# Shaping an antibody interface against a DUF4387 protein

The target was a DUF4387 domain-containing protein from Alphaproteobacteria, possibly a single domain of it. The site spanned several strands and the neighboring helices and loops, mixing charged side chains with hydrophobic patches.

Target sequence: MGRLGDAVRAVRSKNAGPFMVTVDIFCDTDAAFQWVNAAVSTAAVARLYRVDPERVGRYELPEIRAVKFSFPRPVPQGSRGDRDMHGAQWAVLLAEAEFEEPGQ

Starting antibody Fv: VH: QVQLQQSGAELAKPGASVNLSCKASGYTFTDDLIHWVKQRPGQGLEWIGYIFPLTGYTSYNQQFKDKATLTADKSSSTAYMQLSRLTYEDSSVYYCARDYSDIETYGILLDVWGTGTTVTVSS VL: DVLMTQIPLSLPVSLGDQASISCRSSQNLLTSYGYTKLEWYLQKPGQSPKLLIYKVSNRASGVPDRFSGSGSGTDFTLKISRVEAEDLGVYYCFQRYQLPLTFGSGTKLEIK

The predicted pose of the binder on its target:
């Protein structure tokens, strides 16, 4: 078991328009990337953010050792205009989450 | 305007420690890595390591693992490098640099550099 | 560690000349997923380094098109089609393929 933020180079989040959030995991080694792919499931991300797993997009970008997740916001950002206030908060939640090492 | 503002020149004796600072402005400090790079007078560039300020994740060049300690203070948007047990070989200019990585552009690295901090170790 | 070897170490030129700087890595920099993480930086006298080229051949913002990068695997080249005075300084290649990240030894571009 380990915190994601202790095993990966960076975790970034941002608004993707007024209705969606993206959270990206960047790895500095192929081993870390393989571990993230095995350990950080779409279902786990959906539970962490309390969103429907069918609404969570997952994109693996091996060329840059990154995994992107996208999911809907509970409240549209357009209603407040503070889209950037949630960016660090979303990334912090994922970075602090704990995941099991992949089984062999 | 993304800027990295480095602390002023340091004079130190052998065996001492110094703490170098790199204050970021013009972007969200917790979004990007900060790298540190050494340059001896008239010499090339050596990568020391980086820190991700949001999590405190660090990666070090093994040659500097017992020499340099990287930290970040999110509240002041400042990255720090402590150099310990100084020797004359540590006399150098030290740069910090932002590592901007973005999935859509596949990253542009070390796109903004500080102006450097000169450390002089003498008896 | 990946060793980055630059040739030449010093390159005297006349203004208006074409310049070519070579960088060779001790390991193939092509990732298993098809990207090559190689960059070029210029350090002008008395200044901090500046990014010129990333991903072998992509120019950074504001870099003139007289700069071009090429190569693959272990062999990479930076070309300047027509050297101007503002191009003088030391050029470094840099690999991000694996830790520790490493710079080349540098090539000083200077006037004859």
């Amino acid at each position: 078991m380990g915190r994601l933020g202790d095993a990966v180079r960076a975790v970034r989040s941002k608004n993707a328009g007024p209705f969606m959030v993206t959270v990206d995991i960047f790895c500095d080694t192929d081993a870390a990337f393989q571990w993230v792919n095995a350990a950080v499931s779409t279902a786990a991300v959906a539970r962490l953010y309390r969103v429907d797993p069918e609404r969570v997009g997952r994109y693996e970008l091996p060329e840059i050792r990154a995994v992107k997740f996208s999911f809907p916001r509970p409240v549209p950002q357009g209603s407040r205009g503070d889209r950037d206030m949630h960016g660090a908060q979303w990334a912090v939640l994922l970075a602090e989450a704990e995941f099991e090492e992949p089984g062999q | 305007q993304v800027q990295l503002q480095q602390s002023g020149a340091e004079l130190a004796k052998p065996g001492a420690s110094v703490n170098l600072s790199c204050k970021a402005s013009g972007y969200t400090f917790t979004d990007d890595l900060i790298h540190w790079v050494k340059q001896r007078p008239g010499q090339g560039l050596e990568w020391i390591g980086y820190i991700f300020p949001l999590t405190g994740y660090t990666s070090y060049n093994q040659q500097f693992k017992d020499k340099a300690t990287l930290t970040a203070d999110k509240s002041s948007s400042t990255a720090y490098m402590q150099l310990s047990r100084l020797t004359y070989e540590d006399s150098s200019v030290y740069y910090c640099a932002r590592d901007y990585s973005d999935i859509e552009t596949y990253g542009i690295l070390l796109d903004v550099w500080g102006t450097g901090t000169t450390v002089t170790v003498s008896s | 560690d990946v060793l980055m070897t630059q040739i030449p170490l010093s390159l005297p030129v006349s203004l208006g000349d074409q310049a070519s700087i070579s960088c060779r890595s001790s390991q193939n920099l092509l990732t298993s997923y098809g990207y090559t993480k190689l960059e070029w930086y210029l350090q002008k006298p008395g200044q901090s380094p500046k990014l010129l080229i990333y991903k072998v051949s992509n120019r950074a913002s504001g870099v003139p098109d007289r700069f071009s990068g090429s190569g693959s695997g272990t062999d990479f080249t930076l070309k300047i089609s027509r050297v101007e005075a503002e191009d003088l300084g030391v050029y470094y290649c840099f690999q991000r393929y694996q830790l520790p990240l490493t710079f080349g030894s540098g090539t000083k571009l200077e006037i004859k």

Binder residues carry H: or L: for the heavy or light chain, and target residues have no prefix. Numbering runs sequentially along each chain, not by an antibody scheme. Every structure and outcome here came from computation rather than measurement. Each step was compared with the working design, the best one so far.

## The heavy-chain loops and the target's strands

Step 1 combined H:S59A, at a serine that grazed D28, with H:Y106F, at a CDR-H3 tyrosine resting against I64. The pair was predicted to be harmless but no real help, and was not kept. Alanine still grazed D28, while phenylalanine had no stable contact, suggesting that neither hydroxyl mattered much.

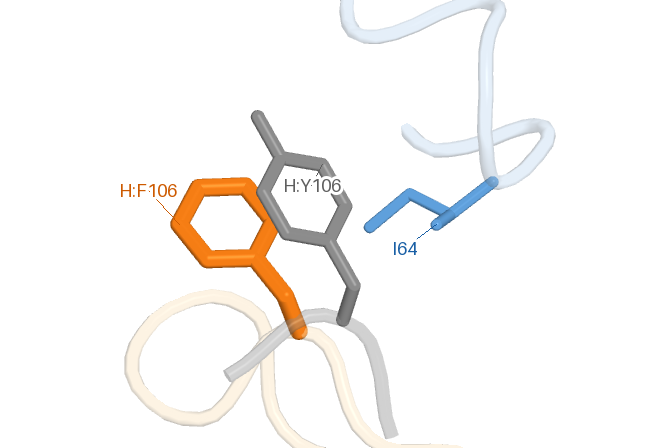
H:Y106F beside I64, with the old side chain gray, the new one orange and the target blue. Each close-up shows one of several predicted models, with close polar atoms joined by dashes; some don't hold up in repeat predictions, and the text doesn't count them.

Step 2 made H:L54V and H:S101T. The CDR-H2 leucine lay against helix residues A91 and V92, and the CDR-H3 serine had a backbone hydrogen bond with R12. This variant was a far poorer predicted binder. It could not be placed reliably on the target, so no contacts explained the loss.

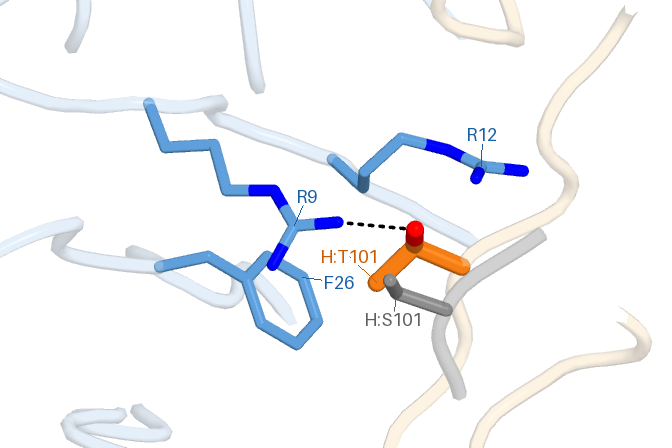
H:S101T with target residues R9, R12 and F26.

In step 3, H:I103T altered a CDR-H3 isoleucine nestled among D24, F26, L61, I64, A66 and K68. The mutation was predicted to strengthen binding and entered the working design. Threonine kept most of those neighbors and hydrogen-bonded to K68, so a methyl and a hydroxyl probably suited this partly charged pocket. Elsewhere, H:D99 gained a salt bridge to R9, while H:D102 and H:E104 lost theirs to K14.

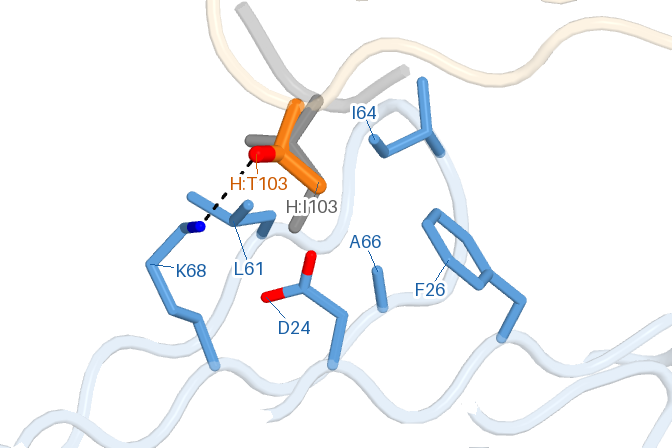
H:I103T among D24, F26, L61, I64, A66 and K68.

## Around D28 and the F26 pocket

Step 4 tested L:L99S, where a CDR-L3 leucine leaned on D28. It was predicted to be harmful. Serine made no lasting contact, and the bridge from H:D99 to R9 disappeared. The leucine's bulk may have helped seat the antibody.

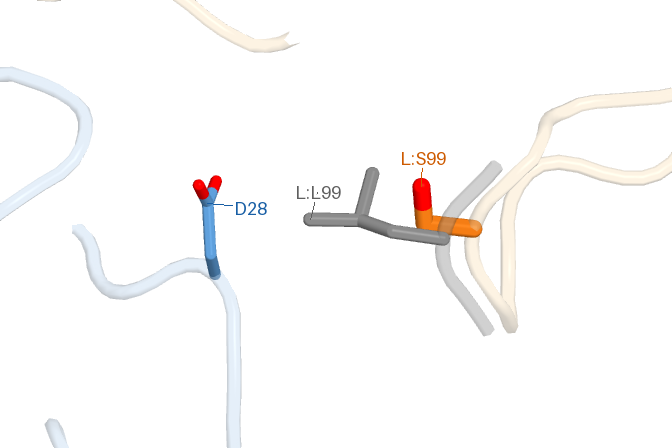
L:L99S next to D28.

Two tyrosines changed in step 5. H:Y57S replaced one that covered D6 through R9 and hydrogen-bonded to D28, and L:Y35L replaced one touching E63 and I64. Together they were predicted to weaken binding greatly. No dependable arrangement emerged, perhaps because both chains lost a broad contact surface at once.

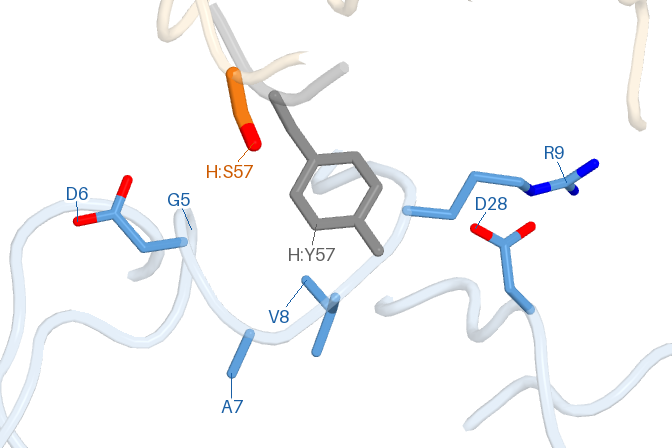
H:Y57S beside G5 through R9 and D28.

Step 6 paired H:T103S, at the pocket threonine bonded to K68, with L:K37L, at a CDR-L1 lysine near the similarly charged R65. The result was a much poorer predicted binder, with an uncertain position on the target. Any relief of charge repulsion apparently failed to cover the cost of the pair.

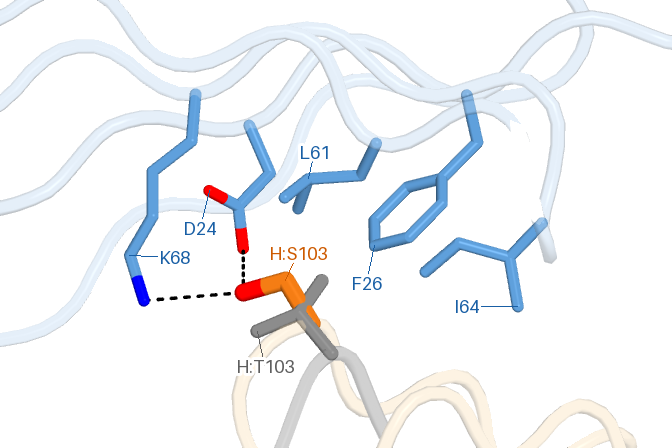
H:T103S among D24, F26, L61, I64 and K68.

H:T103S returned in step 7 with L:Y35R, at the tyrosine against E63 and I64. These mutations were predicted to be very harmful, and the complex again lacked a trustworthy geometry. Serine keeps threonine's hydroxyl but lacks its methyl, hinting that the pocket needed both, although the partner mutations could also explain these two results.

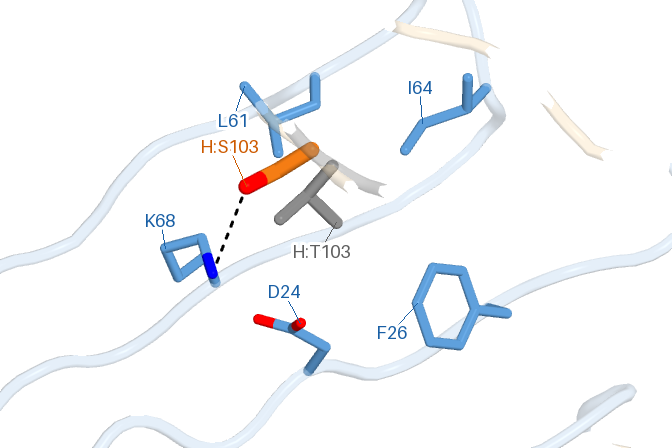
H:T103S with its target neighbors, including F26, L61 and K68.

## CDR-H2 and the target's N-terminal segment

Step 8 introduced H:Y50S and H:L54A. The tyrosine had touched R9 and hydrogen-bonded to D28, while the leucine met A91 and V92. The combination was predicted to weaken binding. Neither small replacement held a contact, probably for lack of reach, and a new hydrogen bond from H:S101 to R9 did not compensate.

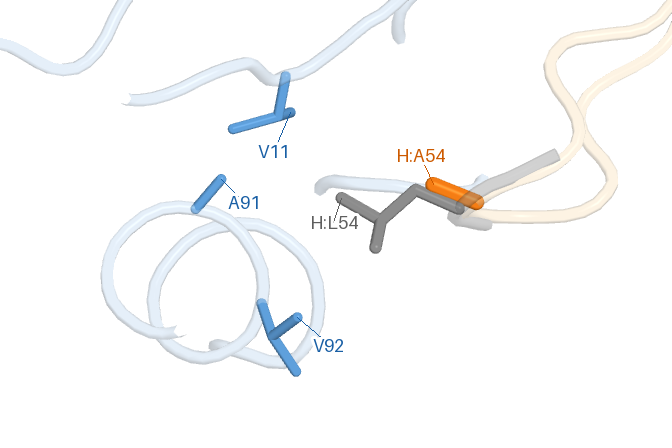
H:L54A near V11, A91 and V92.

In step 9, H:Y50L and H:Y57I replaced the tyrosines that both contacted R9 and hydrogen-bonded to D28. A far poorer predicted binder resulted, with no reliable placement. Aliphatic side chains cannot form those hydrogen bonds, which may have contributed.

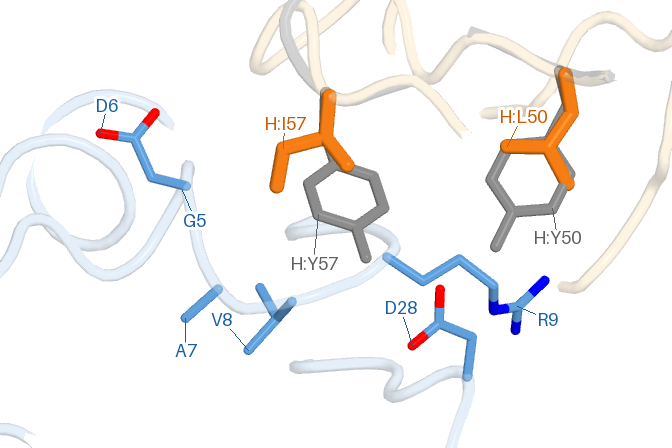
H:Y57I and H:Y50L, laid onto the earlier design's pose, beside G5 through R9 and D28.

Step 10 joined H:T55I, at a threonine touching G5, with H:Y57K, at the tyrosine spanning D6 through R9 and D28. The pair was predicted to be helpful, and both were carried forward. Isoleucine reached A95 as well as G5, while lysine lay along D6 and hydrogen-bonded to the V8 backbone. H:S101 and H:I108 also gained contacts with R9. Either the added nonpolar surface or the backbone bond could have helped, and a ring at H:57 was evidently dispensable here.

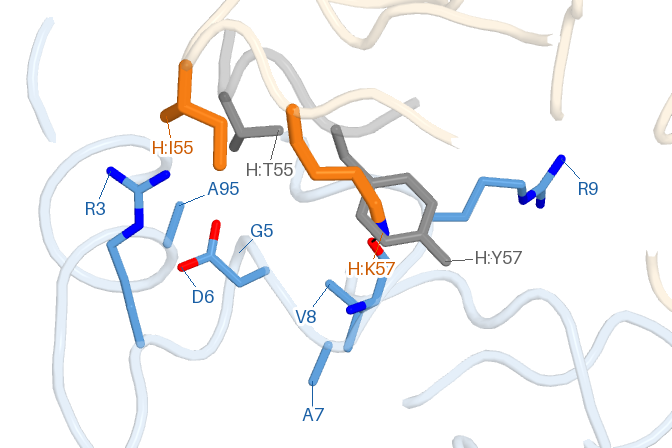
H:Y57K and H:T55I with R3, G5 through R9, and A95.

## The surroundings of R9

Step 11 brought H:I108V and L:R96Y. The isoleucine contacted R9 and I64, while the arginine sat near the positive R9 and had a backbone hydrogen bond with R65. This change was predicted to weaken binding sharply. Neither new residue engaged the target consistently, so the lost contacts probably outweighed any easing of repulsion.

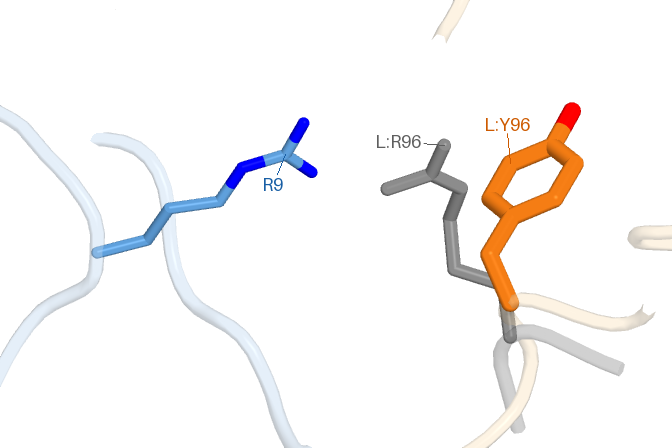
L:R96Y near R9.

Step 12 made H:L33I, at a CDR-H1 leucine against R9, and H:L110M, at a CDR-H3 position without regular target contact. The variant was a better predicted binder and became the working design. Isoleucine stayed on R9, and methionine remained unengaged. H:D32 switched its salt bridge from R12 to R9, L:R96 no longer sat close to R9, and L:Y33 reached D30. The benefit may have come indirectly from better charge pairing, though neither mutation was tested alone.

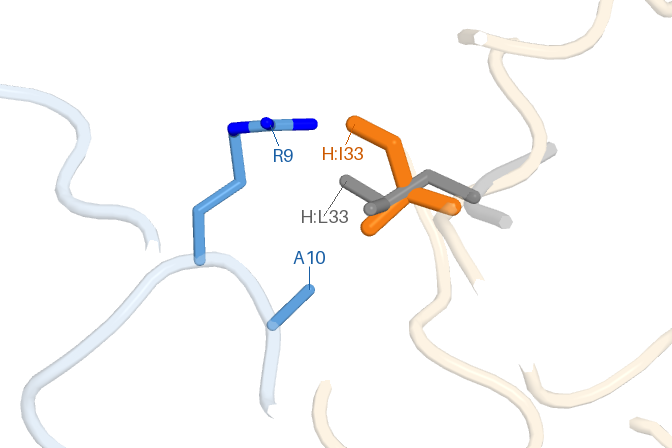
H:L33I beside R9 and A10.

## The C-terminal helix and the adjoining strand

In step 13, H:F52I changed a ring lying over A10 and V11, and H:I55Q changed the isoleucine touching R3, G5 and A95. The pair was predicted to be strongly harmful. H:I52 contacted R9 and A10, glutamine only brushed V11 and A95, and H:L54 lost A91 and V92. The hydrophobic face of CDR-H2 seemed to have slipped off the helix.

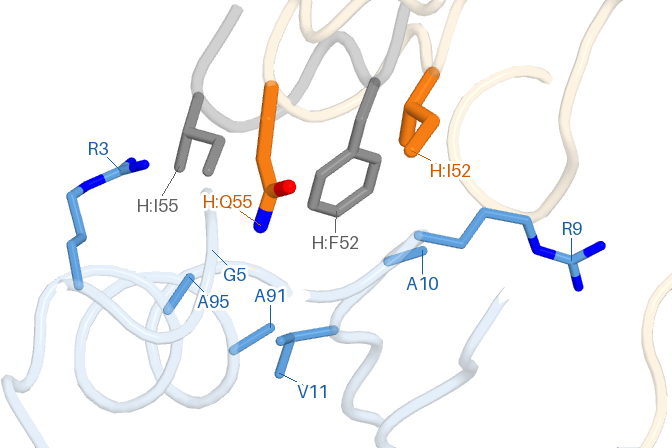
H:I55Q and H:F52I with R3, G5, R9 through V11, A91 and A95.

Step 14 put amides in place of leucines, with H:L54Q at A91 and V92 and L:L99N at D28. It gave a much poorer predicted binder. Glutamine turned toward R12 and A88 and hydrogen-bonded to S13, and asparagine bonded to D28, but H:I55 lost G5 and H:K57 lost D6. Polar groups must shed water to form such bonds, which probably made them a poor trade for the nonpolar contacts.

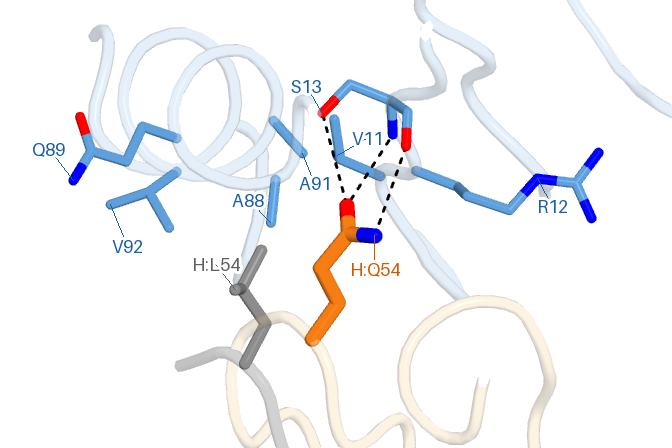
H:L54Q with V11 through S13, A88, Q89, A91 and V92.

## From D28 and D30 to the E63 loop

Step 15 combined H:T30R, at a threonine just reaching V11, with H:Y50D, at the tyrosine that touched R9 and bonded to D28. These were predicted to weaken binding severely. Arginine merely skimmed A88, aspartate found no stable partner, and H:D32 and H:I108 let go of R9. A short acidic side chain near D28 was plausibly a mismatch in both size and charge.

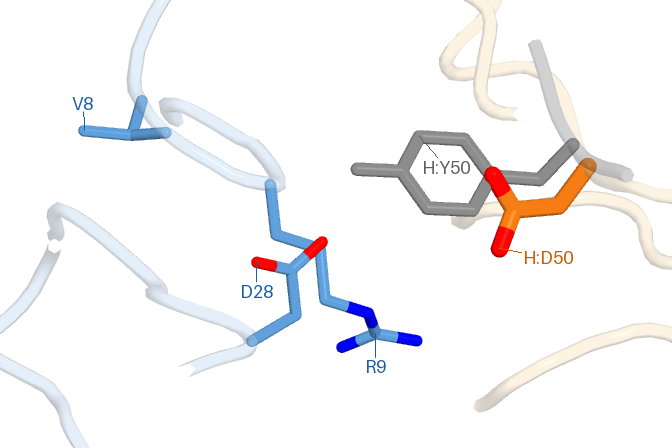
H:Y50D near V8, R9 and D28.

Step 16 tried H:Y106S, at a ring then against L61 and E63, with L:Y97I, at a residue sharing a backbone hydrogen bond with R65. Predicted binding was essentially unchanged, and the working design stayed as it was. Serine retained E63 and isoleucine retained the backbone bond, suggesting that neither ring was essential.

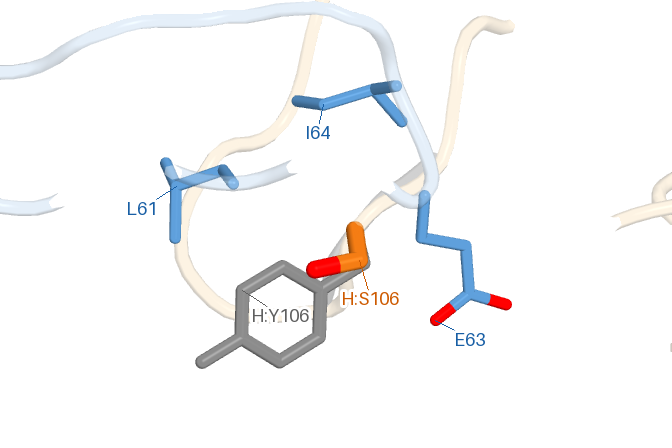
H:Y106S beside L61, E63 and I64.

In step 17, H:Y50K replaced the tyrosine at R9 and D28, and L:T31W replaced a CDR-L1 threonine touching D30. The variant was a far poorer predicted binder. Lysine formed a salt bridge with D28, but tryptophan settled on I64 and R65, and L:S32 and L:Y33 lost contacts with D30. The large ring may have displaced CDR-L1, or lysine may have fitted badly near R9.

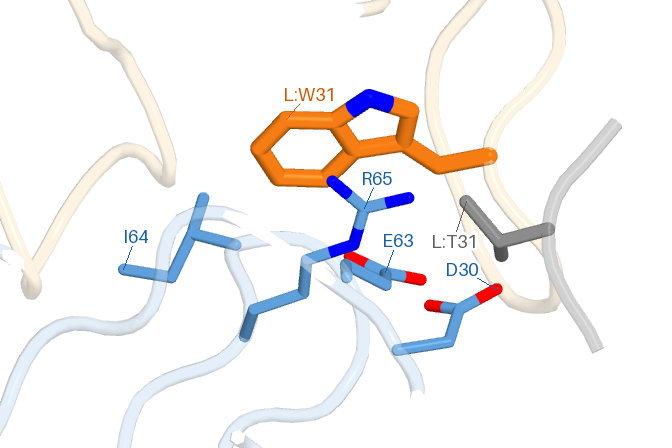
L:T31W with D30, E63, I64 and R65.

## The whole interface

The best design came from step 12 and was a far better predicted binder than the start, with a confidently modelled interface. It carried H:L33I, H:T55I, H:Y57K, H:I103T and H:L110M.

Final sequence: VH: QVQLQQSGAELAKPGASVNLSCKASGYTFTDDIIHWVKQRPGQGLEWIGYIFPLIGKTSYNQQFKDKATLTADKSSSTAYMQLSRLTYEDSSVYYCARDYSDTETYGILMDVWGTGTTVTVSS VL: DVLMTQIPLSLPVSLGDQASISCRSSQNLLTSYGYTKLEWYLQKPGQSPKLLIYKVSNRASGVPDRFSGSGSGTDFTLKISRVEAEDLGVYYCFQRYQLPLTFGSGTKLEIK

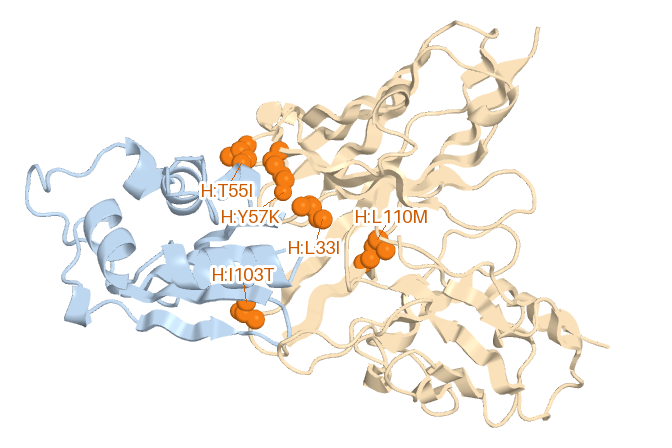
The final complex, with the target pale blue, the binder pale orange and the mutated side chains as orange spheres.

The predictions favored threonine at H:103, touching F26 and L61 while hydrogen-bonding to K68, and leucine over serine at L:99 against D28. Only these preferences came from single mutations, so the others were less certain.

In CDR-H2, they favored a hydrophobic face of H:F52, H:L54 and H:I55 against A10, V11 and the C-terminal helix. Beside it, H:Y50 linked R9 with D28, and H:57 suited a long hydrogen-bond donor such as lysine or tyrosine. R9 appeared best served by the acidic H:D32 and H:D99 together with the nonpolar H:I33 and H:I108, while CDR-L1 held D30 and the E63 loop.

H:59, H:106 and L:97 tolerated the substitutions tried. The predictions disfavored variants that shortened the main contact residues beyond these choices, put amides on the hydrophobic face, or replaced H:Y50 or L:Y35, even when a new hydrogen bond or salt bridge appeared.